Nanobody design against the DnaA C-terminal domain-containing protein

The target is a bacterial chromosomal replication initiator DnaA C-terminal domain-containing protein.

Target sequence: MPEDLLPIVCDEFDCEHDTILRKGKKRNIARDVAIYLSREIAGESGAALGQYFGDISGAGITVRYNYITKTIQNDSRLRWQINRIRKRIINN

Starting nanobody, numbered sequentially along the chain: QVQLVESGGGLVQAGGSLRLSCAASGSFTRIISMGWYRQAPGKQRELVAAISNKDYTYYADSVKGRFTISRDNAKNTVYLQMNSLKPGDTAVYYCNLLIYGKGGYADYWGQGTQVTVSS

Predicted structure:
């Protein structure tokens, strides 16, 4: 399930899969969006997602999920980007 | 570094048209999107229109059908054609550039250009 959305997120943010699957040095909006959508759509546990996204705890997954949830209430560009990705996932 | 040069603002009567331009120059790896935000006195800055590097477009509901965003890939320039202008469109308009580079994702902002629509 997360593997199904990864190419779409990378296309939207013009990045490599490794940018999303490895913990980076700084905050990475593409990784945060991938985490958010994986939790929203895939129904995987926080622990399972933490393993998939590399060295992030289930609590860390929840922190990133909550960050995106709050941010899209006031960030129209990010909301637009996420909605396009969601549509592409559903239409595949 | 990245510089954004905005032009095209000014004073216009209601029903009139203006075209905003924003040229990006400098050292950057990839443009993810370009867009226009606006901020009226006492209000929060709002996204007006955006265009991705795949030419997907966004428009705020208040400007749909009146404003058109476009870009020139060769010049790294984004345009906002504003038709049927209303007094409620009066604001400072800011160009925005989202890039992906060595430090990750970053936003760059223009200085802003005033658009004033008189009744």
């Amino acid at each position: 399930m997360p593997e199904d959305l990864l190419p779409i997120v990378c296309d939207e943010f013009d990045c490599e899969h490794d940018t999303i699957l490895r913990k980076g040095k700084k905050r990475n909006i593409a990784r945060d969006v991938a985490i958010y959508l994986s939790r929203e759509i895939a129904g995987e546990s926080g622990a399972a997602l933490g393993q998939y996204f590399g060295d992030i705890s289930g609590a860390g997954i929840t922190v990133r999920y909550n960050y995106i949830t709050k941010t899209i209430q006031n960030d129209s560009r990010l909301r637009w980007q996420i909605n396009r990705i969601r549509k592409r996932i559903i239409n595949n | 570094q990245v510089q954004l040069v905005e032009s095209g603002g000014g004073l216009v009567q209601a029903g009139g048209s203006l075209r905003l331009s924003c040229a990006a120059s400098g050292s950057f790896t990839r443009i993810i999107s370009m867009g226009w935000y606006r901020q009226a006195p006492g209000k929060q800055r709002e996204l007006v229109a955006a265009i991705s590097n795949k030419d997907y477009t966004y428009y705020a509901d208040s400007v749909k059908g009146r404003f058109t965003i476009s870009r020139d890939n060769a010049k790294n320039t984004v345009y906002l054609q504003m038709n049927s202008l209303k007094p409620g469109d009066t604001a400072v308009y800011y160009c925005n550039l989202l890039i992906y580079g060595k430090g990750g994702y970053a936003d760059y902002w223009g200085q802003g250009t005033q658009v004033t629509v008189s009744s």

Nothing here is measured: all structures and effects on binding are computed predictions.

Round 1. The binder takes two replacements, S33N and Y56D. S33 in CDR1 only grazes target R77, while Y56 in CDR2 rests against target R84. When it comes to this pair, predicted binding gets better, and the variant becomes the current lead. N33 now sits against R77, D56 adds a salt bridge to its contact with R84, and binder I32 meets target F13. Pairing an acid with the arginine plausibly helps, though neither replacement is tested alone.

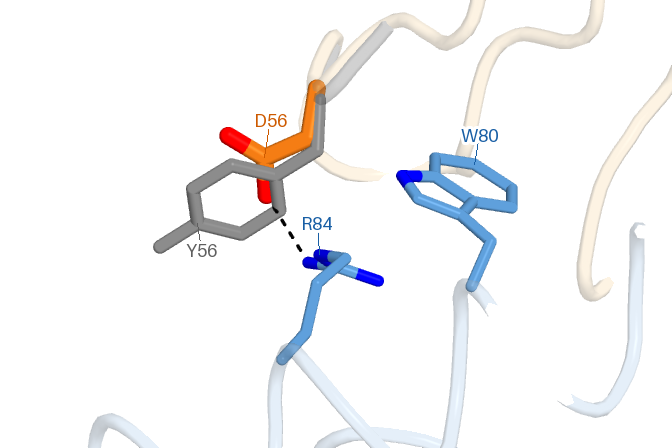
Y56D beside target W80 and R84, with the old side chain in gray, the new one in orange and target residues in blue. Only one of the repeated predictions is pictured each time, with dashes for its possible hydrogen bonds; the text counts only contacts that most of the models share.

Round 2. S52A changes a serine at the fringe of target W80 and R84, and D56S changes the aspartate paired with R84. The predicted verdict is destabilizing for binding, so the current lead stays. A52 lies against W80, but S56 hardly reaches the target, and binder K54 and Y100 lose hydrogen bonds. The missing R84 salt bridge is a likely cause, although S52A may contribute.

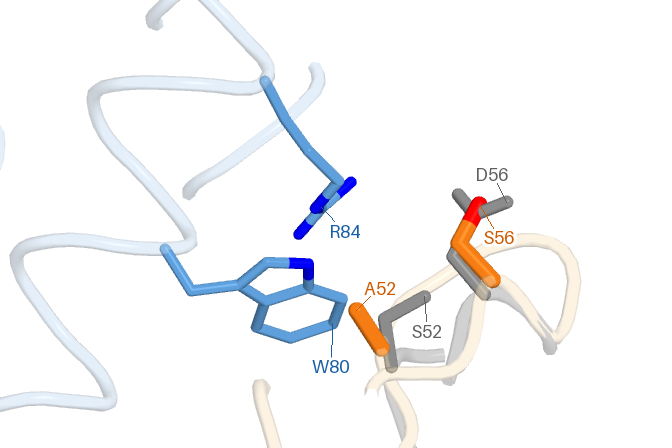
D56S and S52A with target W80 and R84.

Round 3. G103D replaces a CDR3 glycine that brushes target K26. Grafting it onto the current lead leaves the modelled grip about the same, and it is not kept. D103 leans on K26 without forming a salt bridge, which may be why the opposite charges bring no clear gain.

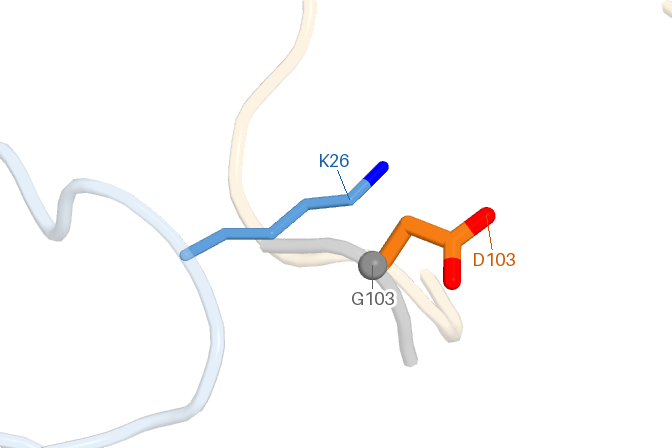
G103D with target K26.

Round 4. N33P and N53R replace an asparagine resting on target R77 and a CDR2 asparagine that skims target D14. According to the prediction, this variant binds far worse than the current lead. It cannot be placed reliably on the target, so there are no new contacts to interpret. Proline may distort CDR1, but its effect cannot be separated from the arginine's.

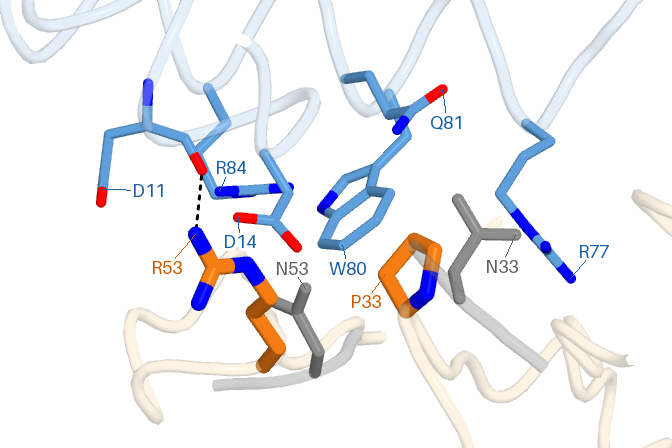
N33P and N53R with target D11, D14, R77 and W80 among the surrounding residues.

Round 5. S52Y enlarges the serine near target W80 and R84, while L98T replaces a CDR3 leucine lying against target R77. Per the model, the pair sharply lowers affinity. No dependable bound structure emerges. Tyrosine could crowd the target helix, or the shorter threonine could leave R77 poorly supported.

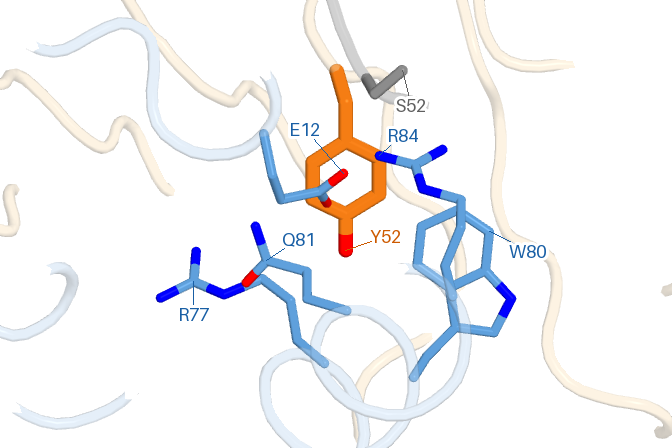
S52Y with target residues including R77, W80 and R84.

Round 6. The replacements are N53K and Y100R. N53 scarcely touches target D14, and Y100 in CDR3 hydrogen-bonds to target T19. For this variant, the interface is predicted to bind better, and it becomes the current lead. K53 takes over from binder K54 in bonding to the backbone of target D11, and binder R100 and R30 both form salt bridges with target E16. Binder N33 also reaches target W80, although binder Y105 leaves target A30 and K54 comes near the like-charged target R88. Extra positive charge probably suits the target's acidic stretch from D11 to E16, but the credit belongs to the pair.

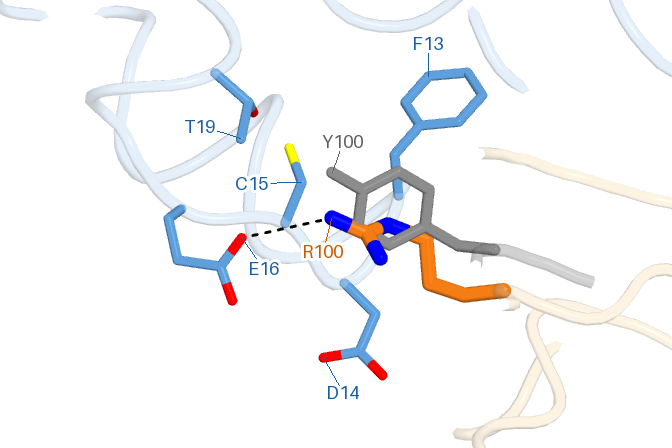
Y100R with target D14, C15, E16 and T19 among its neighbors.

Round 7. K54E and Y105F come together. K54 pairs with target D11 close to target R88, while Y105 in CDR3 lies against target F13 and I29 and hydrogen-bonds to the F13 backbone. With these replacements, predicted binding gets much worse. E54 finds a salt bridge to target R84 but sits near the negative D11. F105 keeps the ring contacts and adds target A30, yet lacks the hydrogen bond, and binder R100 loses its bridge to target E16. Charge repulsion, the missing hydroxyl or both could be responsible.

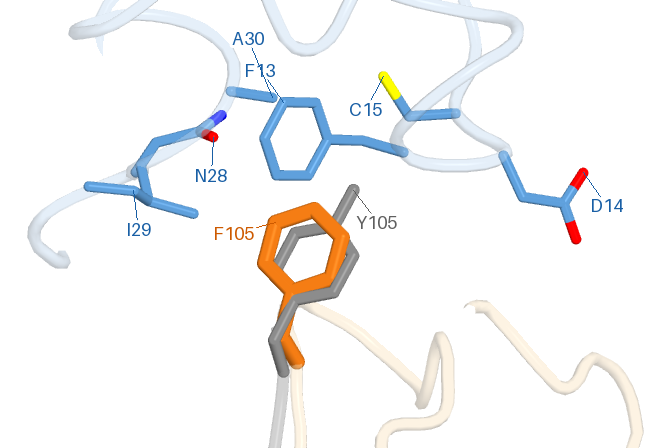
Y105F with target residues including F13, I29 and A30.

Round 8. L98D puts an acid in place of the leucine against target R77. The computed verdict is strongly destabilizing for binding, and the complex has no trustworthy arrangement. A nearby arginine evidently does not guarantee that aspartate will fit. This position may need a larger, less polar surface, and burying a carboxylate carries a cost in lost water contacts.

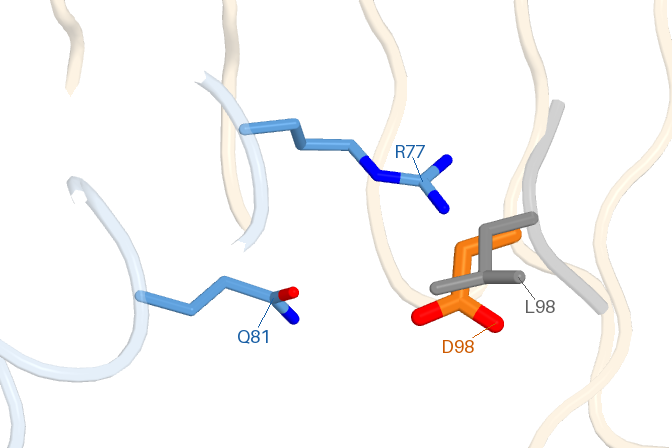
L98D with target R77 and Q81.

Round 9. I51Q changes a CDR2 residue in marginal contact with target W80, and D107E lengthens the CDR3 acid that forms a salt bridge with target R77. Adding both to the current lead is predicted to loosen its grip greatly. The binding geometry is left unresolved. Position 51 usually faces a nanobody's core, so glutamine may unsettle the fold, while glutamate may fit less well beside R77.

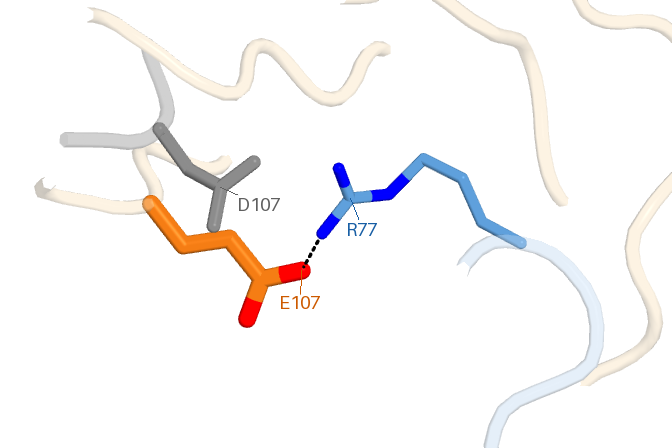
D107E with target R77.

Round 10. R100E reverses the charge of the binder arginine paired with target E16. The prediction has this variant binding far worse than the current lead, with no convincing placement on the target. As the only change, it accounts for the loss, probably by turning attraction to the acidic loop into repulsion.

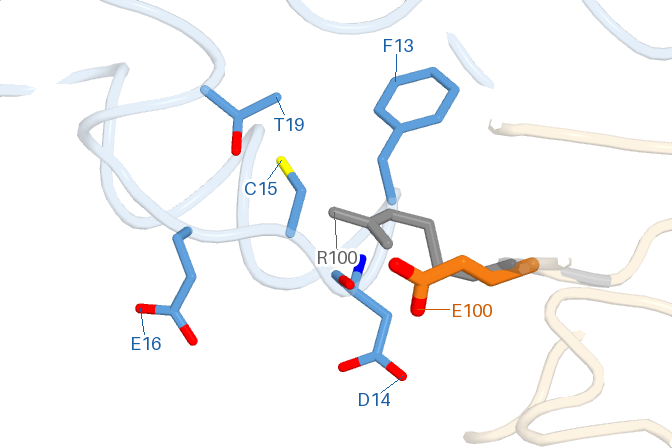
R100E with the target stretch from F13 to E16 and target T19.

Round 11. T57I replaces a CDR2 threonine at the edge of target W80, and D107A replaces the acidic partner of target R77. By the model's estimate, affinity falls steeply. No reliable complex is available to inspect. Alanine cannot make the salt bridge, which is the simplest explanation, though T57I is not ruled out.

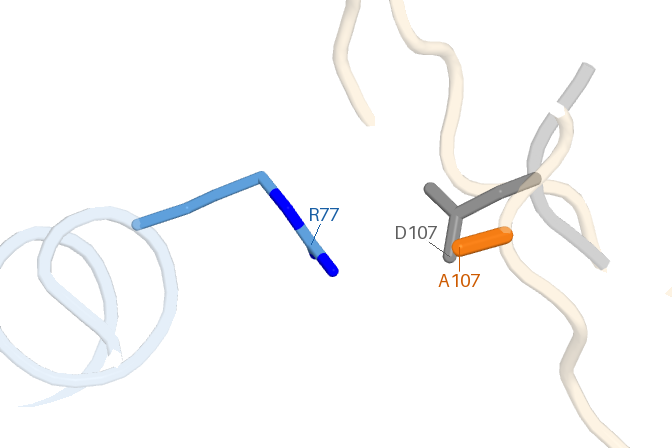
D107A with target R77.

Round 12. A50F and Y58V alter two CDR2 residues that both sit against target W80. The resulting interface is expected to bind far worse, and its structure is uncertain. Phenylalanine may fill the space that alanine leaves for the tryptophan, while valine offers less surface than the tyrosine ring. Either could spoil the fit.

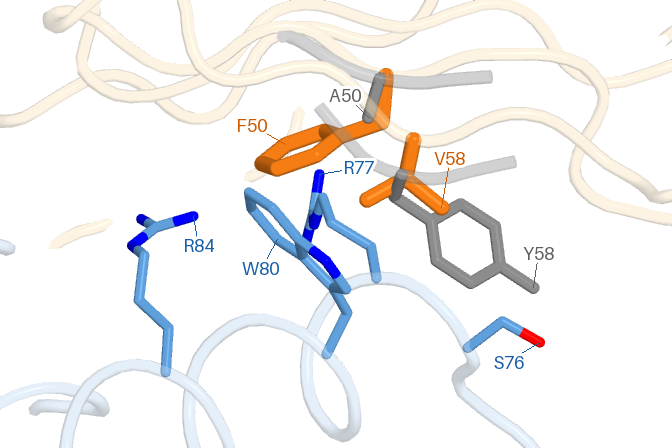
A50F and Y58V with target S76, R77, W80 and R84.

Round 13. N96F and D107E both concern target R77, which CDR3 holds through a hydrogen bond from N96 and a salt bridge from D107. As for this pair, modelled binding gets much worse. E107 keeps the salt bridge, but F96 touches R77 without a hydrogen bond. Binder L98 loses contact with R77 as binder N33 gains it, and binder R30 loses its bridge to target E16. This suggests that R77 needs a precise arrangement of partners as well as an opposite charge.

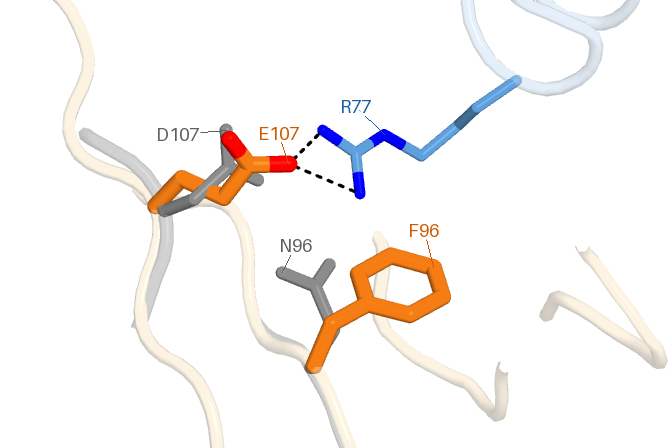
N96F and D107E with target R77.

Round 14. L98Y puts an aromatic ring in place of the leucine against target R77. The predicted verdict is stabilizing for binding, and the variant becomes the current lead. Y98 rests on the same arginine, so the contacts alone do not explain the gain. A flat ring may offer broader contact or a cation–π interaction, which would fit the poor showing of the smaller aspartate and, less directly, threonine.

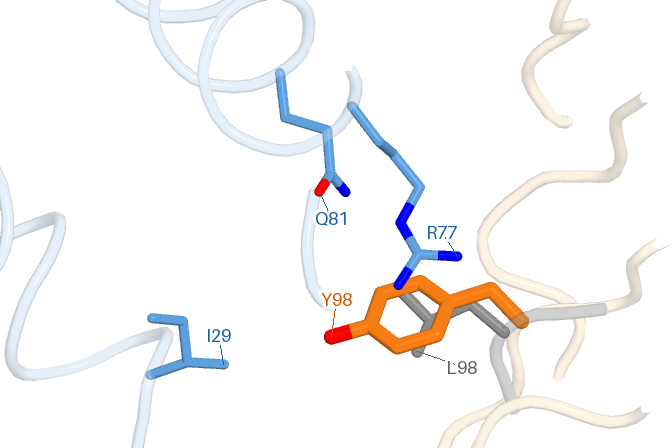
L98Y with target I29, R77 and Q81.

Round 15. Y98L returns the residue on target R77 to leucine, and Y105T replaces the tyrosine that lies on target F13 and I29 and bonds to the F13 backbone. Grafting these onto the current lead greatly loosens its predicted grip. L98 still meets R77, but T105 loses the hydrogen bond and barely reaches F13 or I29. Binder R100 gains contact with target D14, while binder R30 loses its bridge to target E16. Undoing the previous gain probably explains some of the drop, and losing the ring at 105 the rest.

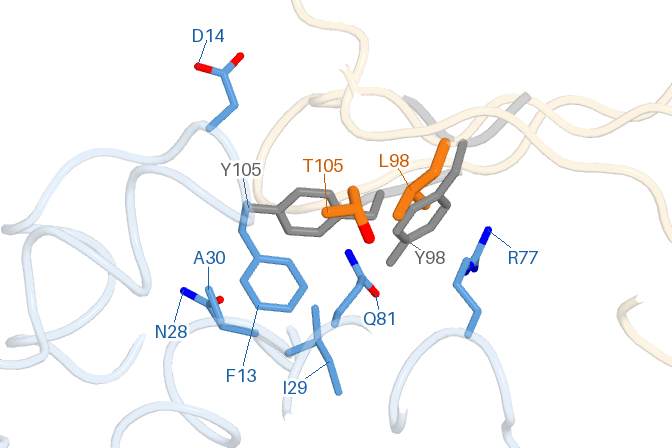
Y105T and Y98L with target residues including F13, I29 and R77.

Round 16. I32T and Y105R change two binder residues resting on target F13, of which Y105 also bonds to its backbone and touches target I29. According to the prediction, the variant binds far worse than the current lead. No credible bound arrangement results. Both replacements bring more polar groups to a hydrophobic patch, a likely mismatch that cannot be assigned to either alone.

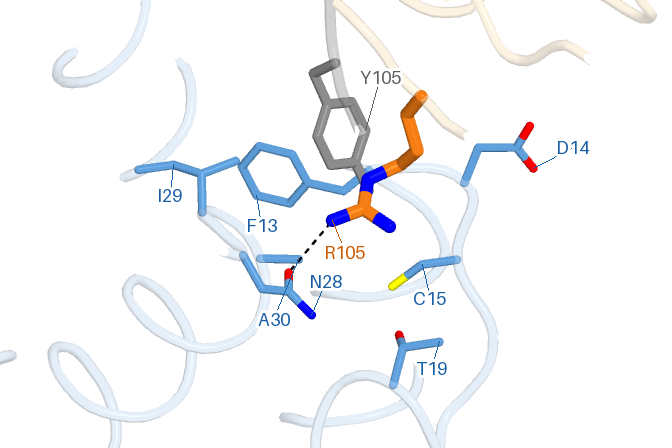
Y105R with target F13, I29 and A30 among its neighbors.

The best design is the lead from round 14, which carries S33N, N53K, Y56D, L98Y and Y100R. It is predicted to bind far better than the starting nanobody, and its interface is modelled with confidence.

Final sequence: QVQLVESGGGLVQAGGSLRLSCAASGSFTRIINMGWYRQAPGKQRELVAAISKKDDTYYADSVKGRFTISRDNAKNTVYLQMNSLKPGDTAVYYCNLYIRGKGGYADYWGQGTQVTVSS

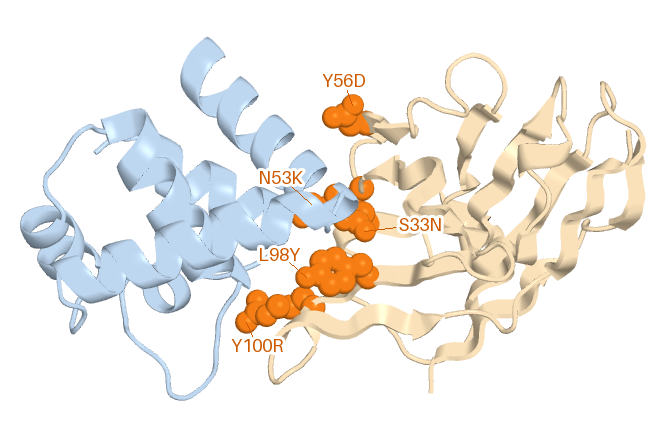
The final complex, with the target in pale blue, the binder in pale orange and side chains that differ from the start as orange spheres.

Along the target's acidic stretch, the predictions favor positive binder side chains: K53 and K54 at target D11, R30 at target D14 and E16, and R100 at E16. At the neighboring hydrophobic patch, they favor binder I32 on target F13 and a tyrosine at 105, whose ring covers target F13 and I29 while its hydroxyl can bond to the F13 backbone.

On the target helix bearing R77, W80 and R84, the predictions favor well-placed acids and aromatic rings. Binder D56 pairs with R84, the small A50 and aromatic Y58 accommodate W80, and R77 is held by the polar N96, aromatic Y98 and acidic D107. The clearest things to avoid are acids at binder positions 98 and 100, each tested alone. Paired replacements also argue, less directly, against proline at 33, bulk at 50, 52 or 96, an acid at 54, and giving up D56, Y105 or D107.